User: The target is an HD/PDEase domain-containing protein from Chloroflexota: MTSEELTKHVQEVFTRELDALKNKDLQQQVVRTWVRAMEISGATDLPRELPKPGIGLEHVLAVVQIAMAIADAEAQAHRMTIDRDVVIAGALLHDVGKLLERAPADRHPLAGKLIRHPFSGLQLALEQGVPSEVLHIIAYHSAEGHRVPRTLECYIVYEADMLSVDALDRRELGISRGEQIPYIYVPGLRKKGKNS

The starting binder is a nanobody: QVQLVETGGGLVQAGGSLRLSCAASGNVFRIFIMGWYRQAPGKQRELVAAITENGVLIYADSVQGRFTISRDNAKNAVYLQMNSLTPEDTAVYFCNAHIYRSGSSSSLDEYWGQGTQVTVSS

Where do they meet?

Reply: Mainly on target helices bearing F119, L122, Q123, L126, E127 and S132 to Y140, beside a loop around P149 and T151. All three binder CDRs and some framework residues take part. Numbering runs sequentially along each chain, without an antibody scheme. Every structure and binding effect here is a computer prediction, not a measurement.

User: Binder G103, in CDR3, makes no lasting target contact. Verdict on G103->S?

Reply: Strongly detrimental, by prediction. The mutant has no reliable binding pose. Contacts don't explain this; perhaps the loop needs a backbone shape that glycine allows.

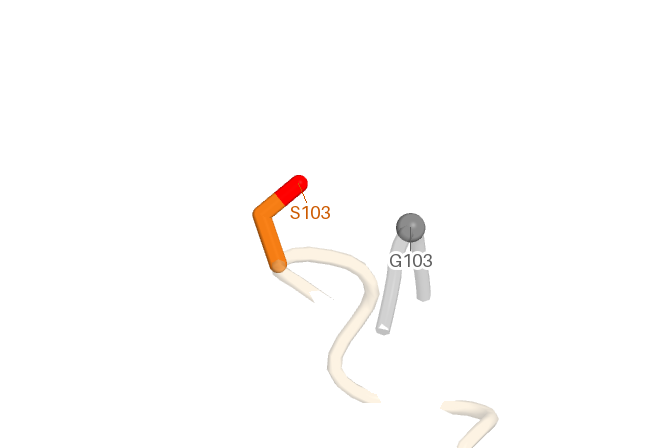
G103->S overlaid on the earlier pose, with old side chains gray, new ones orange and target residues blue, though none is close enough to draw here. In every panel, a dashed line is a polar contact in that particular model; the text goes by what most predictions agree on, which may be fewer bonds.

User: I58 in CDR2 rests on target Q123. In CDR3, L108 lies against target S132 and E133, its backbone hydrogen-bonding to E133, and D109 grazes S132. Does I58->T + L108->E + D109->G bind more tightly than the working design?

Reply: No, predicted binding is much weaker, with no dependable pose. A glutamate beside target E133 could be repelled, but no substitution is tested alone.

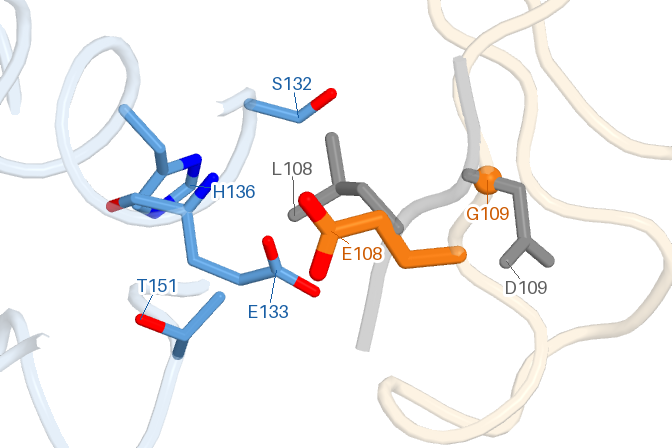
L108->E + D109->G overlaid on the earlier pose, near target S132, E133 and H136.

User: V56 in CDR2 touches target F119, and E110 in CDR3 skims S132. Good or bad for binding: V56->L + L108->Y + E110->H?

Reply: Very bad, in the prediction. No clear pose emerges. The larger side chains may crowd the interface, though the culprit is unknown.

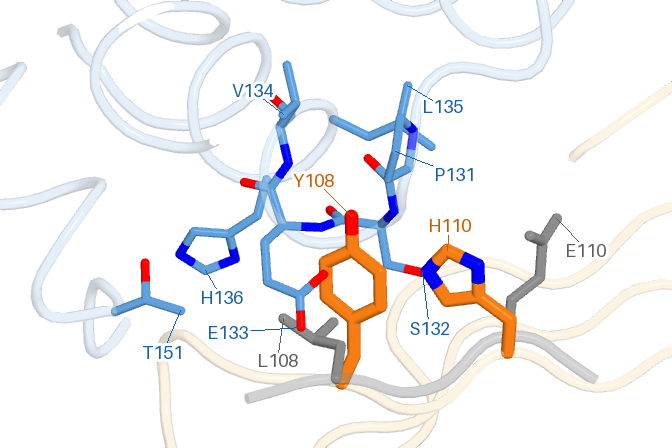
L108->Y + E110->H overlaid on the earlier pose, beside target P131 to H136.

User: S105 in CDR3 brushes target T151. Give a verdict on S105->G: tighter, looser or the same?

Reply: Tighter, as modelled, so this becomes the working design. G105 only skims target R150, T151 and L152, which hardly explains the gain. Glycine may let the loop settle more comfortably.

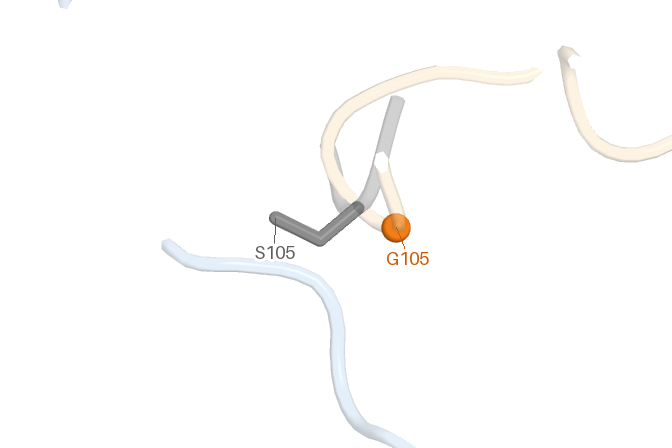
S105->G, with no target residue near enough to draw.

User: Should I expect G105->P, at that light contact with the target loop, to boost binding?

Reply: No, expect a steep decline. Proline presses against target P149, R150 and T151, but binder Y59 loses its backbone hydrogen bond to target Q123, and other contacts slip. A rigid loop may displace the binder.

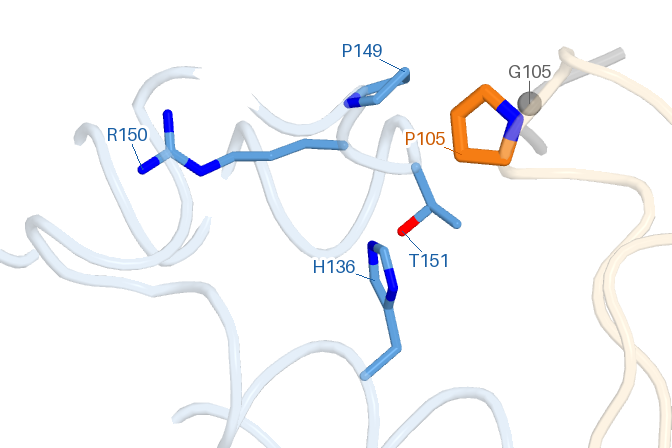
G105->P beside target P149, R150 and T151.

User: F32 in CDR1 nestles among target L135, H136, A139 and Y140. Statement: F32->Y would impair recognition. True?

Reply: True, predicted recognition suffers badly, leaving no trustworthy pose. This largely nonpolar pocket probably cannot accommodate the added hydroxyl.

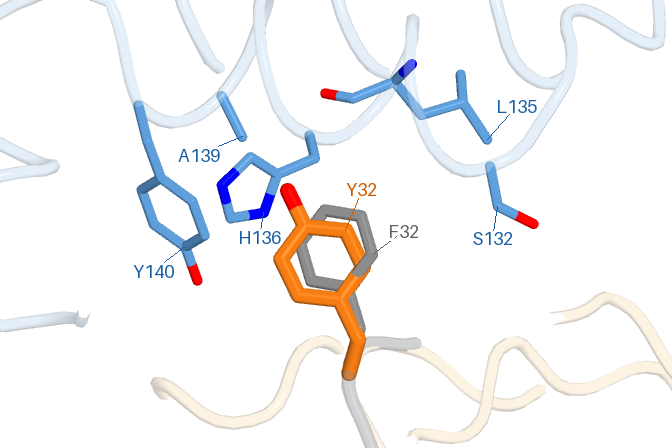
F32->Y overlaid on the earlier pose, among target L135, H136, A139 and Y140.

User: E53 in CDR2 leans on target Y140 and hydrogen-bonds to it. Verdict on E53->I?

Reply: Highly detrimental, as computed, and the binder's placement becomes uncertain. Isoleucine's side chain cannot accept a hydrogen bond, which likely matters here.

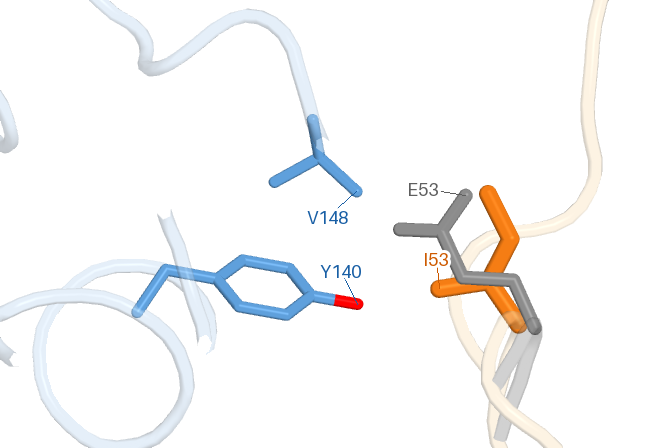
E53->I overlaid on the earlier pose, near target Y140 and V148.

User: Y100 in CDR3 lies against target H136 and hydrogen-bonds to it, G105 skims the target loop, and L108 holds S132 and E133. Does Y100->F + G105->A + L108->P bind more tightly?

Reply: No, modelled binding is far weaker. F100 meets target T151 instead of H136, A105 has no stable contact, and P108 keeps only S132. Losing the tyrosine hydroxyl and the backbone bond to E133 could both matter.

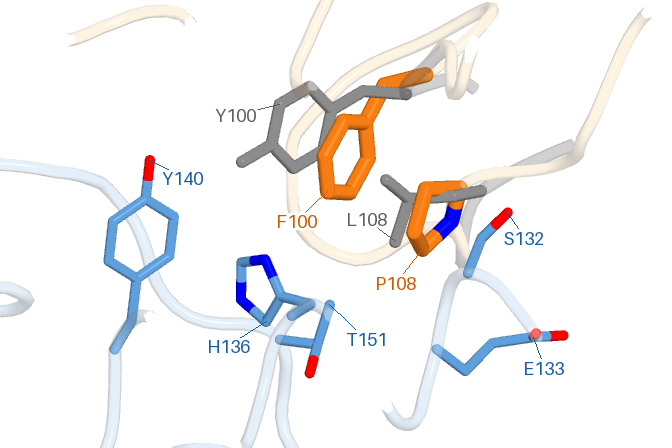
L108->P + Y100->F near target S132, E133, H136 and T151.

User: R30 in CDR1 grazes target V148 and P149, and V56 rests on F119. Good or bad: R30->G + V56->L + L108->I?

Reply: Predicted to be very bad. G30 loses touch with the target, L56 keeps F119, and I108 meets S132 and H136. The backbone bonds to target E133 and Q123 disappear, suggesting that similar hydrophobicity does not guarantee the same fit.

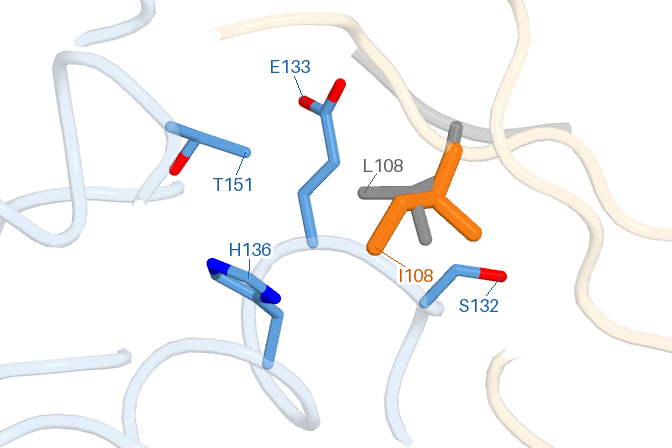
L108->I near target S132, E133 and H136.

User: F32 fills the pocket by target L135, while G105 and E110 make only glancing contacts. F32->V + G105->E + E110->R: tighter, looser or the same?

Reply: Much looser, by prediction, with no settled pose. Valine may underfill the pocket, but the charge changes could also contribute.

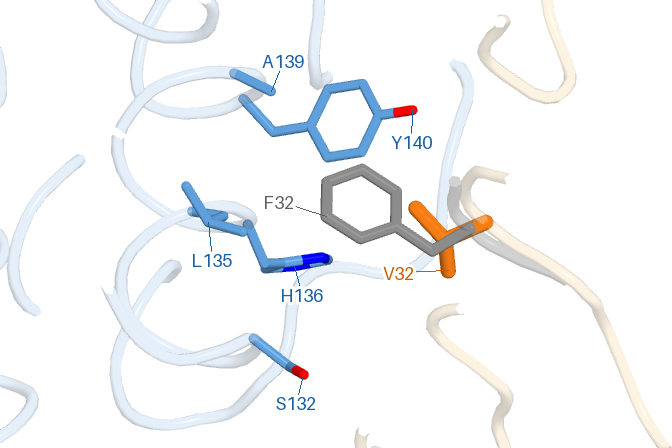
F32->V overlaid on the earlier pose, among target L135, H136, A139 and Y140.

User: In CDR3, G105 and S106 both brush target T151, and L108 sits on S132 and E133. Should I expect a boost from G105->S + S106->R + L108->F?

Reply: No, expect a decline. S105 and R106 only graze T151. F108 spreads onto target H136 and T151, while binder Y100 loses its hold on H136, so the rings may compete. The mutant also undoes the helpful glycine.

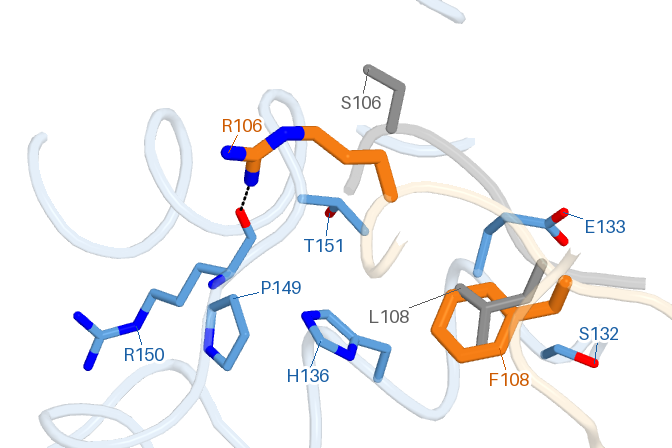
L108->F + S106->R near target S132, E133, H136 and T151.

User: N54 in CDR2 hydrogen-bonds to target Y140. Would N54->S impair recognition?

Reply: Yes, severely, in the model. S54 makes no steady contact, the binder shifts, and L108 loses its backbone bond to target E133. Serine may be too short to help position CDR2.

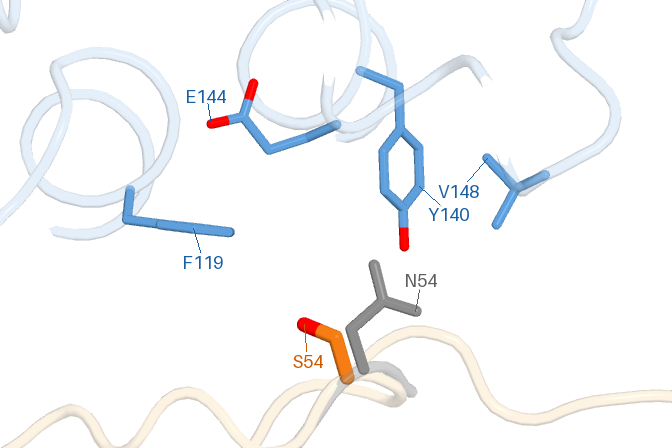
N54->S near target F119, Y140, E144 and V148.

User: H98 in CDR3 hydrogen-bonds to target S132 and touches L135. F32 occupies its pocket, and V56 meets F119. Verdict on F32->M + V56->Y + H98->I?

Reply: Predicted to be strongly detrimental, without a credible pose. Removing both the pocket's aromatic ring and a hydrogen-bonding side chain is a plausible cause, though neither is isolated.

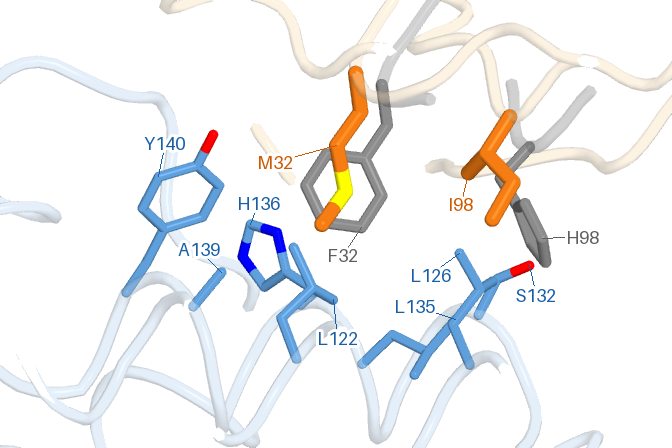
F32->M + H98->I near target S132, L135, H136 and Y140.

User: I58 now lies against target L122 and Q123. Does I58->H bind more tightly?

Reply: No, computed binding is far weaker, and the pose is unresolved. A polar ring probably suits this leucine-lined stretch less than an aliphatic chain does.

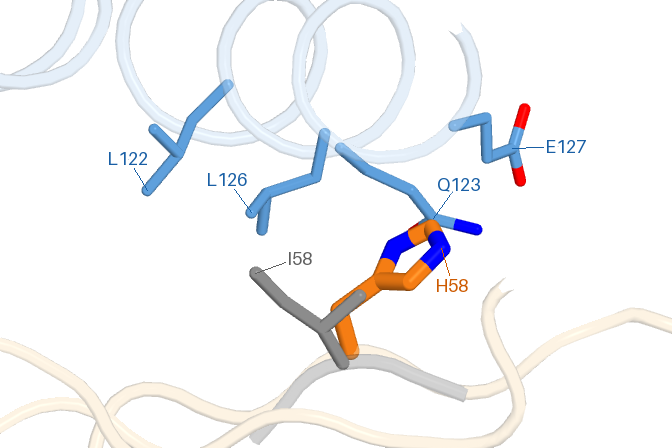
I58->H overlaid on the earlier pose, by target L122, Q123, L126 and E127.

User: V56 meets target F119, while H98 and L108 both contact S132. Good or bad: V56->W + H98->L + L108->R?

Reply: Very bad, by prediction, with no convincing placement. Arginine might seem to complement target E133, but added bulk and the loss of histidine's hydrogen bond may outweigh any attraction.

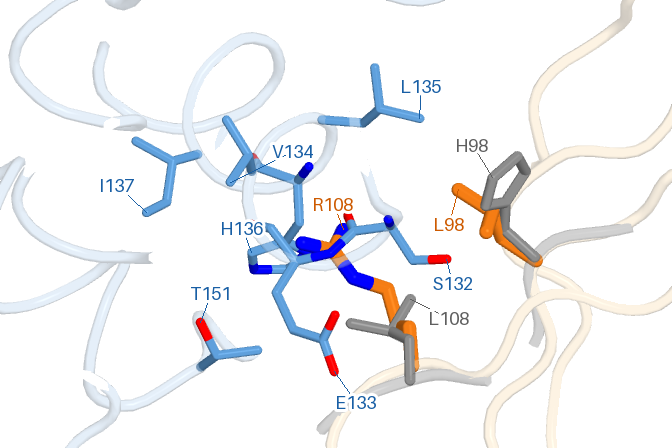
L108->R + H98->L overlaid on the earlier pose, beside target S132 to I137.

User: T52 in CDR2 grazes target L122, I58 rests on L122 and Q123, and E110 skims S132. T52->L + I58->L + E110->Q: tighter, looser or the same?

Reply: Tighter, as predicted, and all three join the working design. L52 settles against target F119 and L122, L58 keeps Q123, and Q110 still skims S132. Better hydrophobic coverage is a plausible reason, though the credit cannot be divided. Binder N54 loses its bond to target Y140, so that bond appears dispensable here.

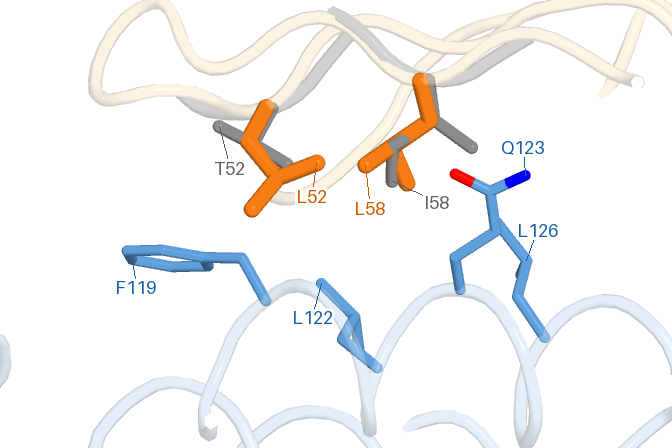
I58->L + T52->L against target F119, L122, Q123 and L126.

User: I33 in CDR1 lightly touches target L122 and L135. Should I expect I33->L to boost binding?

Reply: No, expect essentially no change, so I33 stays. Leucine reaches target L126, apparently trading one nonpolar contact for another.

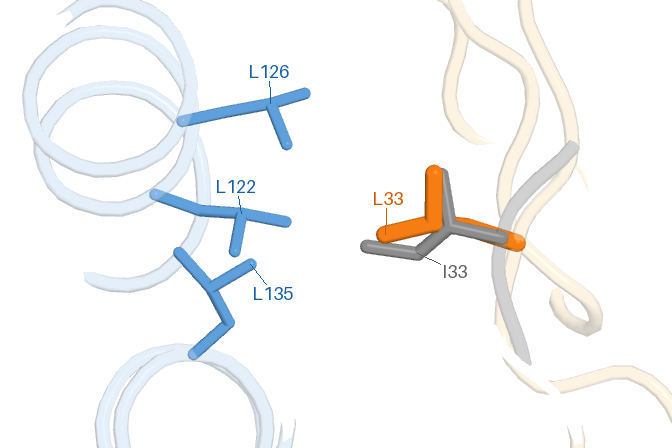
I33->L near target L122, L126 and L135.

User: V56 rests on target F119. In CDR3, S107 brushes target E133, to which L108's backbone hydrogen-bonds. Statement: V56->L + S107->T + L108->P would impair recognition. True?

Reply: True, predicted recognition declines. L56 adds target I115 and T107 leans on E133, but proline lacks a backbone NH and the bond to E133 goes. Binder Y59 and D61 also lose their bonds to target Q123 and H108. The added packing apparently cannot compensate.

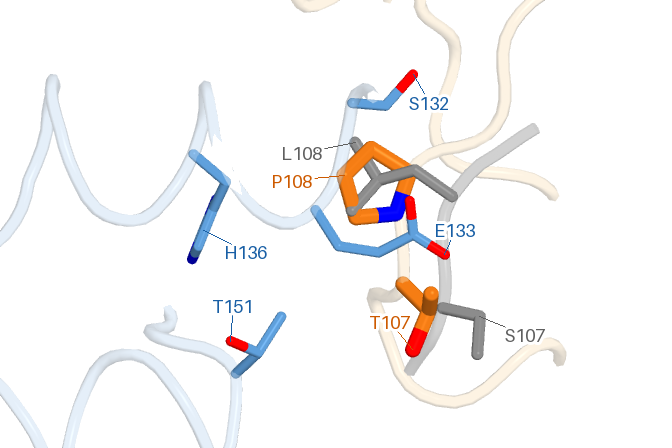
L108->P + S107->T near target S132, E133 and H136.

User: Which design is best overall?

Reply: The one carrying T52->L + I58->L + S105->G + E110->Q, with a confidently modelled interface and far better predicted binding than the start: QVQLVETGGGLVQAGGSLRLSCAASGNVFRIFIMGWYRQAPGKQRELVAAILENGVLLYADSVQGRFTISRDNAKNAVYLQMNSLTPEDTAVYFCNAHIYRSGSGSSLDQYWGQGTQVTVSS

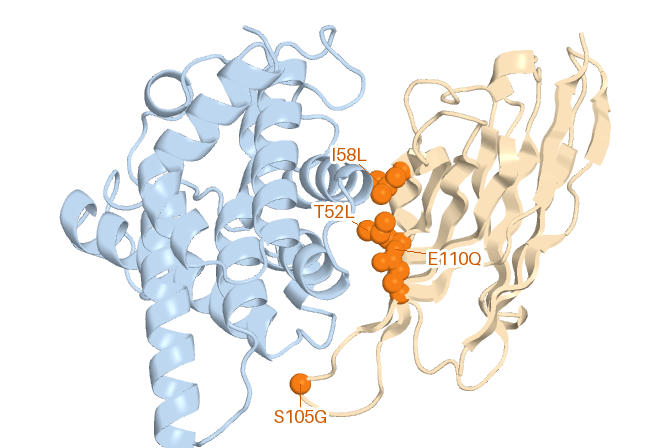
The final complex, with the target pale blue, the binder pale orange and side chains that differ from the start as orange spheres.

User: What does this target want from a binder?

Reply: The predictions favor phenylalanine at binder position 32, in the pocket of target L135, H136, A139 and Y140. They favor aliphatic side chains at 47, 52, 56 and 58 along target F119 to E127, with isoleucine or leucine at 33.

Hydrogen bonds surround that core: binder E53 to target Y140, H98 to S132, Y100 to H136, D61 to H108, and the backbones of Y59 and L108 to Q123 and E133. The predictions also favor keeping N54, the glycines at 103 and 105, and leucine at 108, although the evidence for 56, 98, 100 and 108 comes only from combined substitutions.

They disfavor a hydroxyl on the ring at 32, isoleucine at 53, histidine at 58, proline at 105, and extra packing that comes at the cost of those hydrogen bonds.